Improving a nanobody against an ANTAR domain protein

The starting design is a 123-residue nanobody that sits against a mostly helical surface of an ANTAR domain-containing protein from Actinomycetes. All structures and binding effects here are predictions, not measurements, and may be mistaken.

Target: MGTSSELNGVLSERHVIAIAVGMLMQRCKLRRIDATRRLTQVATVSKVSMFDAASLLIDTHPRPLRPEYN

Starting nanobody: QVQLQESGGGLVQAGGSLRLSCTTSGRTFSIYVSSWFRQAPGEEREFVGAISSRSGRTYYADSVKGRFTISRDNAKNTFYLQMNSLKTEDTAVYYCAAGGRGGFSTASAYDYWGQGTQVTVSS

Backbone model:
């Protein structure tokens, strides 16, 4: 049962942001600075905190760890 | 391939409440996030909040936290925006949207949009 509120209670905001940046680096083949810039741009345009932008990315990423069909 | 239709808009006095509905039809298996946006005259579309298809967790823009609540009823293919403690600055056309490409809070992340429903908050 993981919710964004419970995730916040376990992890610091900085840690959640770092996880989201790492996911962007891996998924989009970005250097850390570019992934951070992208997340910052999303948060700024959408008028949400960096933490909320990061949390949404983590919660809703579409890619499974491996394809279900090949 | 996915169609969205909002309902429930109208005129309400400041401090009041209103509930919007978004009914979804079509090929919904690829939707990861469902969201509400709003657009006031002369402004760009603004993120209001979202609900994750996977977890059911909800996320809100700072300006609406504590006043607005998103929920869904999967049996009816419908998700909702409950708006409480409404303010005149909440006046806008409200749009529901659905995304298959991942859950960012920007409009560009959403593939499907409703036609909008007007909410007017009077003082």
């Amino acid at each position: 049962m993981g919710t964004s509120s419970e995730l916040n209670g376990v992890l610091s905001e900085r840690h959640v942001i770092a996880i989201a940046v790492g996911m962007l680096m891996q998924r989009c083949k970005l250097r850390r600075i570019d992934a951070t810039r992208r997340l910052t741009q999303v948060a700024t345009v959408s008028k949400v905190s960096m933490f909320d932008a990061a949390s949404l990315l983590i919660d809703t990423h579409p890619r499974p760890l491996r394809p279900e069909y090949n | 391939q996915v169609q969205l239709q909002e309902s429930g808009g109208g005129l309400v006095q400041a401090g009041g409440s209103l509930r919007l509905s978004c009914t979804t039809s079509g090929r919904t298996f690829s939707i990861y996030v469902s969201s509400w946006f709003r657009q006031a005259p002369g402004e760009e579309r603004e993120f209001v909040g979202a609900i994750s298809s996977r977890s059911g967790r909800t996320y809100y823009a700072d300006s609406v936290k504590g006043r607005f609540t998103i929920s869904r009823d999967n049996a009816k293919n419908t998700f909702y925006l409950q708006m409480n403690s409404l303010k005149t600055e909440d006046t806008a056309v409200y749009y529901c949207a659905a995304g298959g490409r991942g859950g960012f809070s920007t409009a560009s992340a959403y593939d499907y949009w409703g036609q909008g429903t007007q909410v007017t908050v009077s003082s």

Numbering is sequential along each chain, with no antibody scheme. In the binder's CDR2, Ser52, Ser55 and Tyr59 all hydrogen-bond to target Asp59. In CDR3, Phe104 lies on a hydrophobic patch of target Leu24, Val42 and Leu57, while framework Lys65 forms a salt bridge with target Asp52. Each variant is made from the incumbent, the best binder so far.

Tyr59Arg removes a ring that rests on target Ser55, Leu56 and Asp59 and hydrogen-bonds to Asp59 and the Ser55 backbone. Predicted affinity decreases. No reliable pose emerges, but a flexible cation probably cannot replace the ring's packing, even beside an acid.

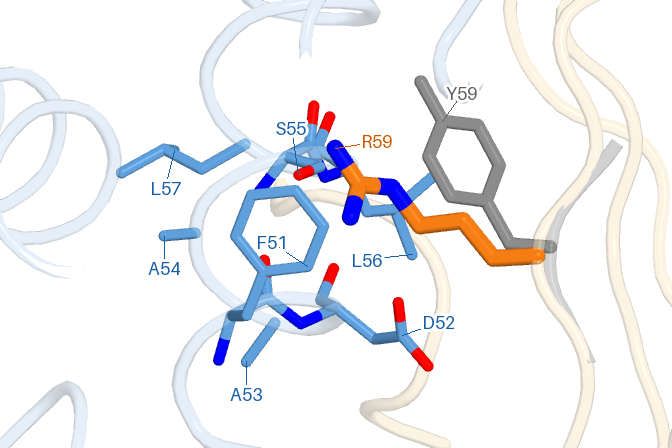
Tyr59Arg on the earlier pose, with the old side chain gray, the new one orange and target residues, including Ser55 and Leu56, blue. The close-ups each come from a single predicted structure, whose polar contacts are dashed; the description keeps to bonds found in a majority of the models.

Tyr32Ile+Tyr59Arg repeats that replacement and also changes the CDR1 tyrosine lying against target Pro62. The calculation disfavors the pair and leaves its placement uncertain. Isoleucine evidently does not rescue the arginine.

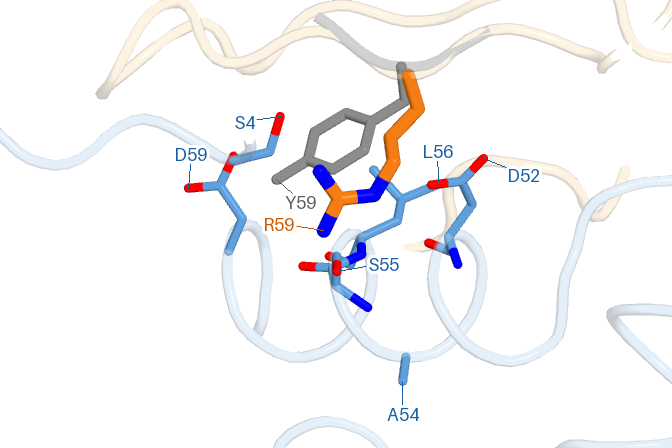
Tyr59Arg on the earlier pose, near target Leu56 and Asp59.

Ser55Glu+Arg57Val changes a hydrogen-bond partner of target Asp59 and a CDR2 arginine that grazes target Ser55 and Asp59. This is predicted to weaken binding. The new contacts are unresolved, though a more negative loop could plausibly repel Asp59.

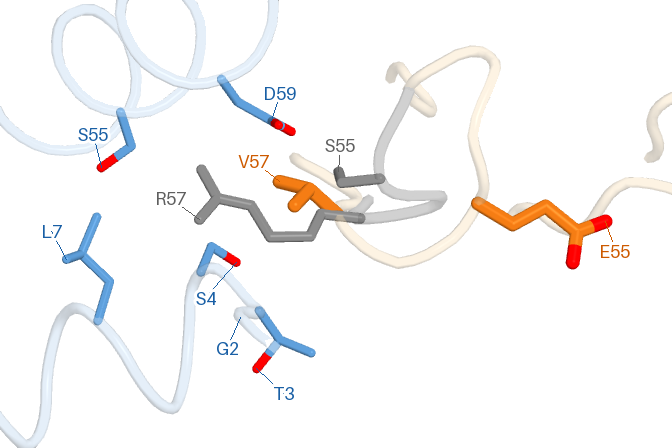
Ser55Glu+Arg57Val on the earlier pose, near target Ser55 and Asp59.

Ser55Tyr changes only the serine bonded to target Asp59. The variant is expected to be a weaker binder. It has no dependable pose; perhaps the ring carries its hydroxyl too far out to make the same bond.

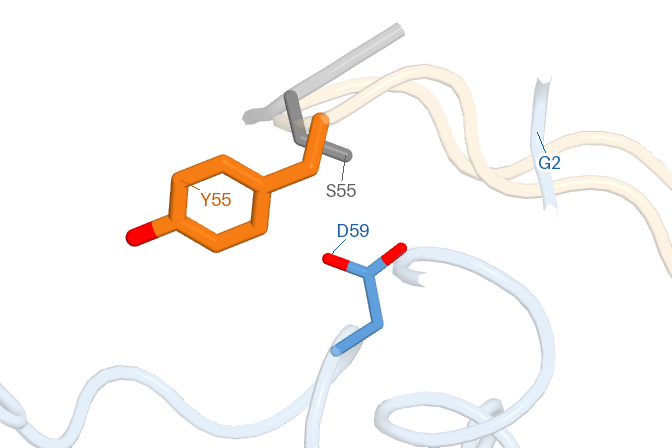
Ser55Tyr beside target Gly2 and Asp59.

Tyr59Gln+Phe104Met replaces the ring over target Leu56 and Asp59 and the ring on the hydrophobic patch. Together they are predicted to destabilize the complex. Lost packing is a reasonable guess, but the geometry is uncertain and the two effects cannot be separated.

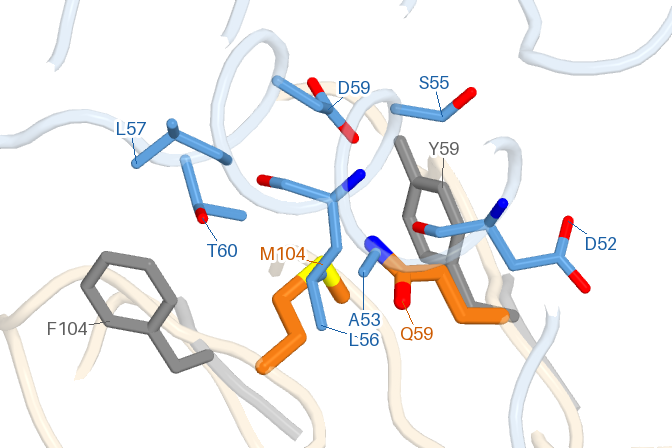
Tyr59Gln+Phe104Met on the earlier pose, near target Leu56, Leu57 and Asp59.

Thr106Tyr enlarges a CDR3 residue touching target Val42 and Val45. Predicted affinity is about the same, so the starting design remains the incumbent. Despite its size, the tyrosine packs only against Val42.

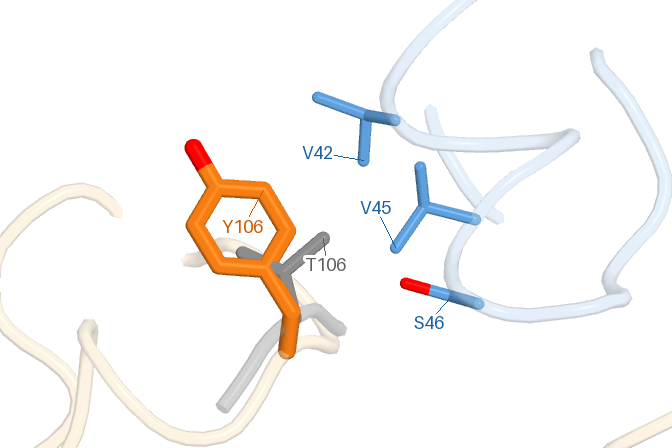
Thr106Tyr with target Val42, Val45 and Ser46.

Tyr32Asn+Ser105Thr replaces the ring on target Pro62 and a CDR3 serine that hydrogen-bonds to target Ser46 through both backbone and side chain. Predicted affinity increases, and this becomes the incumbent. Asn32 bonds to the backbone of target Thr60, while Thr105 keeps the Ser46 bonds and adds packing there, probably through its methyl group. Either could explain the gain.

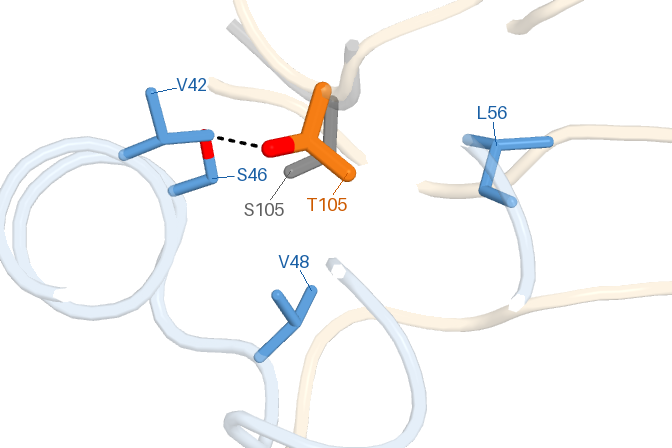
Ser105Thr with target Val42, Ser46 and Val48.

Arg101Lys+Phe104Leu alters a CDR3 arginine that brushes target Arg27 and Thr60, along with the phenylalanine on the hydrophobic patch. The pair is favored by the calculation and carried forward. Leu104 packs against target Leu57 alone and Lys101 approaches the like-charged Arg27, neither an obvious benefit. However, binder Ala50 now meets target Leu56 and Thr105 bonds to the target Val42 backbone, so the interface may settle better overall.

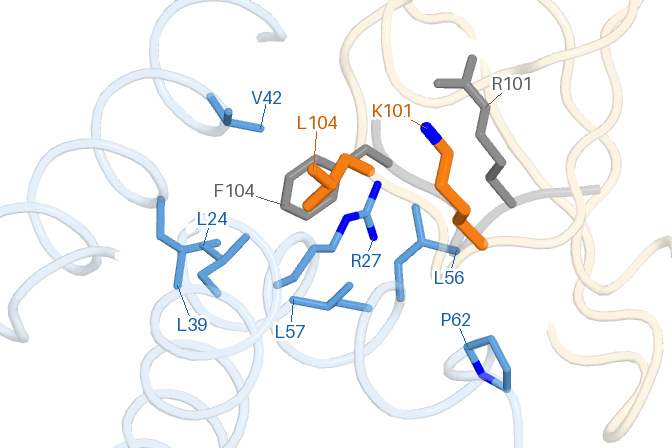
Arg101Lys+Phe104Leu with target Leu24, Arg27, Val42 and Leu57.

Gly100Trp+Tyr110Leu changes CDR3 residues that skim target Pro62 and Leu56, respectively. Predicted binding hardly moves, and the incumbent stays. The tryptophan remains marginal and the leucine has no lasting contact. Binder Phe47 gains packing against target Ser46, perhaps offsetting Thr105's lost contacts with target Val42 and Val48.

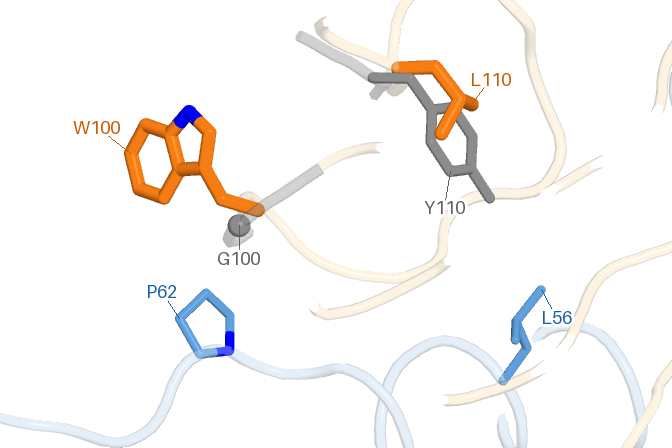
Gly100Trp+Tyr110Leu with target Leu56 and Pro62.

Ser52Lys+Tyr110Leu pairs the same replacement near target Leu56 with a change to a serine bonded to target Asp59. Predicted affinity decreases sharply, with no trustworthy pose. Since Tyr110Leu was tolerated in the previous pair, the lysine is the likelier cause, possibly because it cannot fit the serine's place.

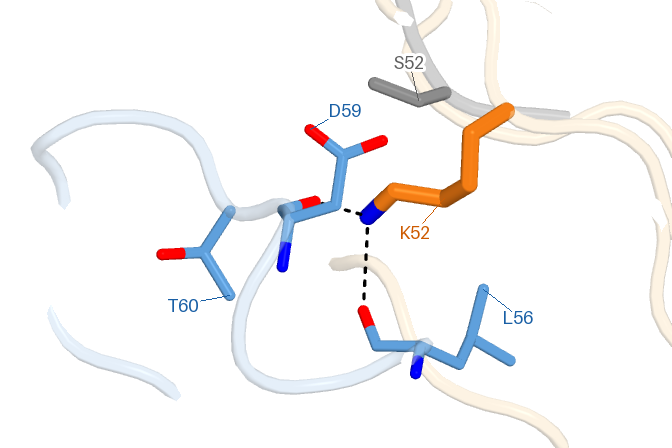
Ser52Lys with target Leu56, Asp59 and Thr60.

Tyr59Pro replaces the tyrosine covering target Ser55, Leu56 and Asp59. It is expected to be a much weaker binder. Its contacts cannot be assigned, but proline offers neither the aromatic face nor the hydroxyl and may distort the backbone.

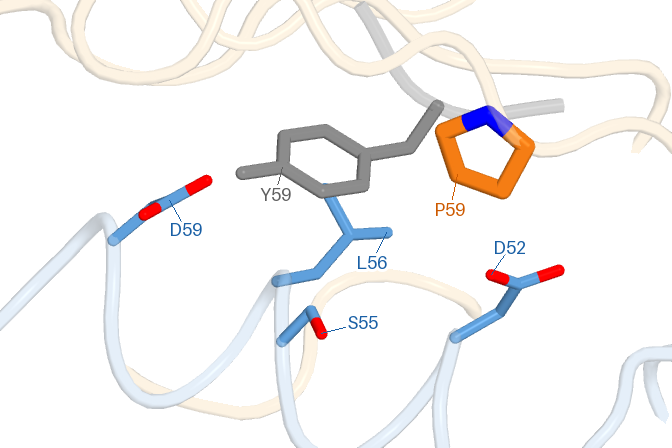
Tyr59Pro with target Ser55, Leu56 and Asp59.

Ser52Asp+Ser55Leu changes both serines that hydrogen-bond to target Asp59. The calculation strongly disfavors this and finds no convincing pose. Removing both donors while setting a carboxylate beside another is a likely explanation.

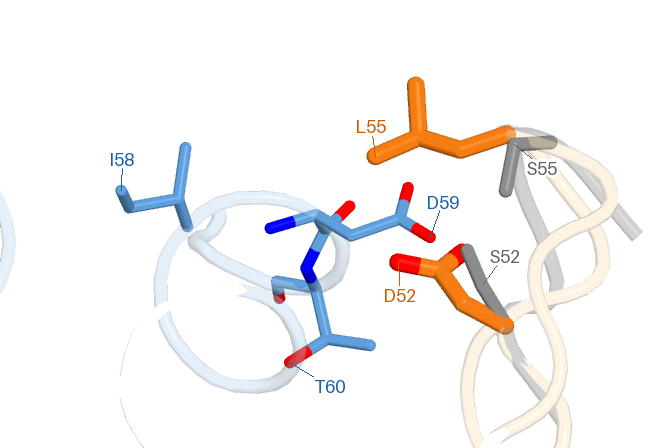
Ser52Asp+Ser55Leu on the earlier pose, near target Ile58, Asp59 and Thr60.

Lys101Arg reverts the lysine near target Arg27. Predicted affinity is essentially unchanged, so lysine stays. The arginine only brushes target Arg27, Thr60 and Pro62, and the neutral reversion points to Phe104Leu as the source of the earlier gain.

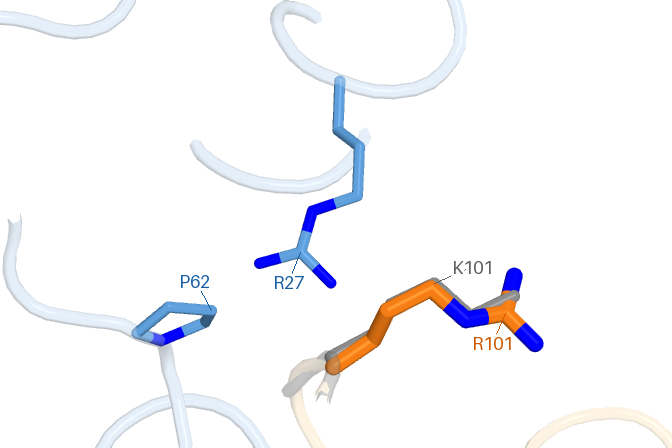
Lys101Arg with target Arg27 and Pro62.

Arg57Tyr replaces a CDR2 residue in only glancing contact with target Asp59. It is predicted to destabilize the complex greatly, and the pose becomes uncertain. So light a contact does not explain this, though positive charge near an acidic surface may matter.

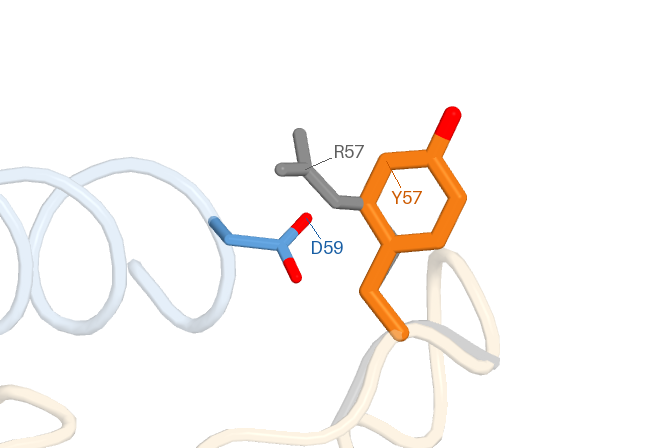
Arg57Tyr beside target Asp59.

Asn32Thr changes a residue that, in this incumbent, only grazes target Thr60 and Pro62. The calculation has no real preference, and asparagine stays. Thr32 packs against Thr60 and bonds to its backbone, and binder Gly103 gains a backbone bond to target Leu57. Extra contacts need not bring a net gain.

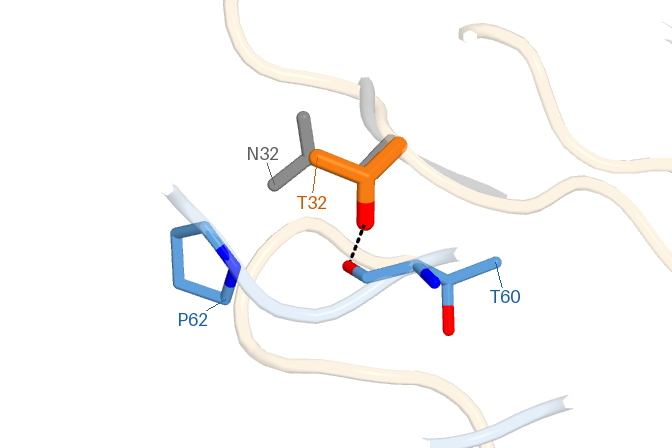
Asn32Thr with target Thr60 and Pro62.

Ser52Phe puts a ring in place of a hydroxyl bonded to target Asp59. Predicted affinity holds about level, and the incumbent stays. The nanobody adopts a different pose, with Phe52 against target Val48, Asp52, Ser55 and Leu56. New packing may compensate for the lost bond, so this does not show that the original site accepts bulk.

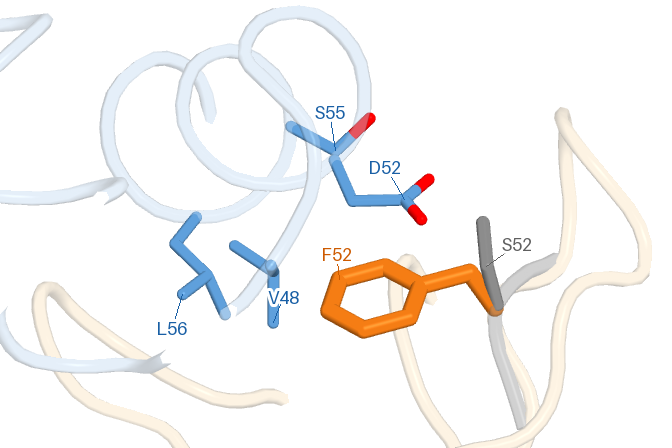
Ser52Phe with the old binder laid onto the new pose, near target Val48, Asp52, Ser55 and Leu56.

Ser55Asn+Tyr59Phe removes two hydroxyls that bond to target Asp59. The pair is predicted to weaken binding. Phe59 keeps the ring's packing, but Asn55 scarcely reaches Asp59, and binder Ser52 shifts from that residue's side chain to its backbone. A new salt bridge from binder Arg57 to Asp59 apparently cannot repay the lost hydrogen bonds.

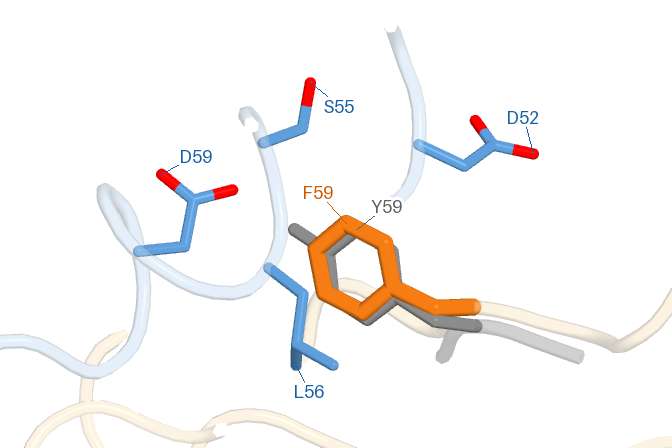
Tyr59Phe with target Ser55, Leu56 and Asp59.

Gly103Leu adds a side chain to a CDR3 residue whose backbone bonds to target Thr60. Predicted affinity increases greatly, making this the incumbent. Leu103 nestles among target Leu24, Arg38, Leu39, Val42 and Leu57, probably burying nonpolar surface that glycine cannot. Binder Leu104 gives up Leu57, and Thr105 and Thr106 lose contacts with Val42. Meanwhile, binder Asn32 and Ser52 bond to the target backbone at Thr60 and Asp59, respectively, and Arg57 forms a salt bridge with target Asp52.

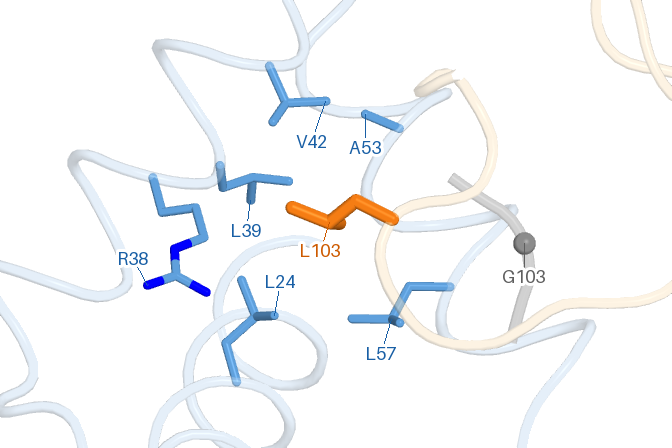
Gly103Leu with the old binder laid onto the new pose, near target Leu24, Leu39, Val42 and Leu57.

Val33Ala+Gly102Leu trims a CDR1 valine resting on target Thr60 and enlarges a glycine whose backbone bonds to target His61. Predicted binding is about the same, and neither is kept. Leu102 reaches target Arg27, Leu57 and His61, but Ala33 nearly loses Thr60, and binder Ala50 and Ser52 lose contacts with target Leu56 and Asp59. Gains and losses may cancel.

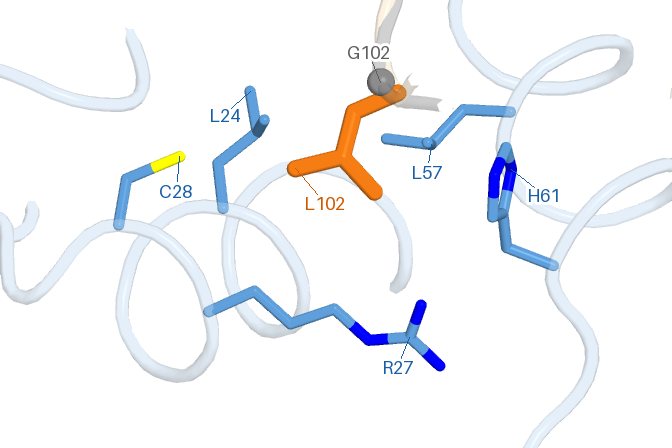
Gly102Leu with target Arg27, Leu57 and His61.

The best design overall is Tyr32Asn+Arg101Lys+Gly103Leu+Phe104Leu+Ser105Thr. It has a confidently modelled interface and is expected to be a much stronger binder than the start.

Final nanobody: QVQLQESGGGLVQAGGSLRLSCTTSGRTFSINVSSWFRQAPGEEREFVGAISSRSGRTYYADSVKGRFTISRDNAKNTFYLQMNSLKTEDTAVYYCAAGGKGLLTTASAYDYWGQGTQVTVSS

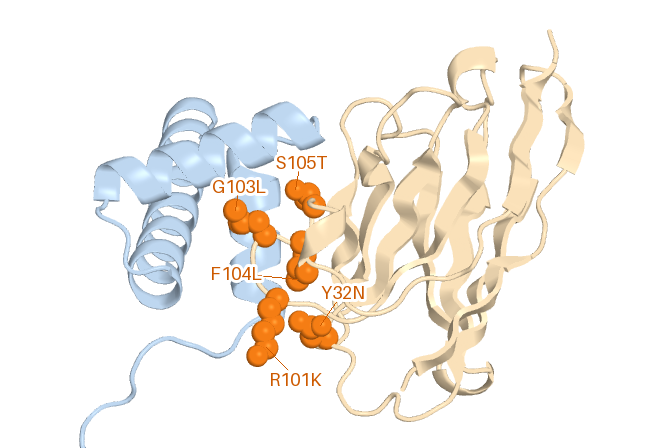
The final complex, with the target pale blue, the binder pale orange and side chains that differ from the start as orange spheres.

The predictions favor a binder with aliphatic side chains in CDR3: leucine at 103 for the patch around target Leu24, Leu39, Val42 and Leu57, and leucine at 104 against target Leu56 and Thr60. Binder Thr105 and Asn32, favored as a pair, supply hydrogen bonds to target Ser46 and the Thr60 backbone.

In CDR2, they favor small hydroxyl donors at 52 and 55 and tyrosine at 59, all converging on target Asp59, with binder Arg57 and framework Lys65 offering positive charge to target Asp52. They argue against adding acids near Asp59, stripping its hydrogen-bond partners, or giving up binder Tyr59 or Arg57. Extra bulk at binder positions 100, 102 and 106 brings no predicted benefit in the variants tried.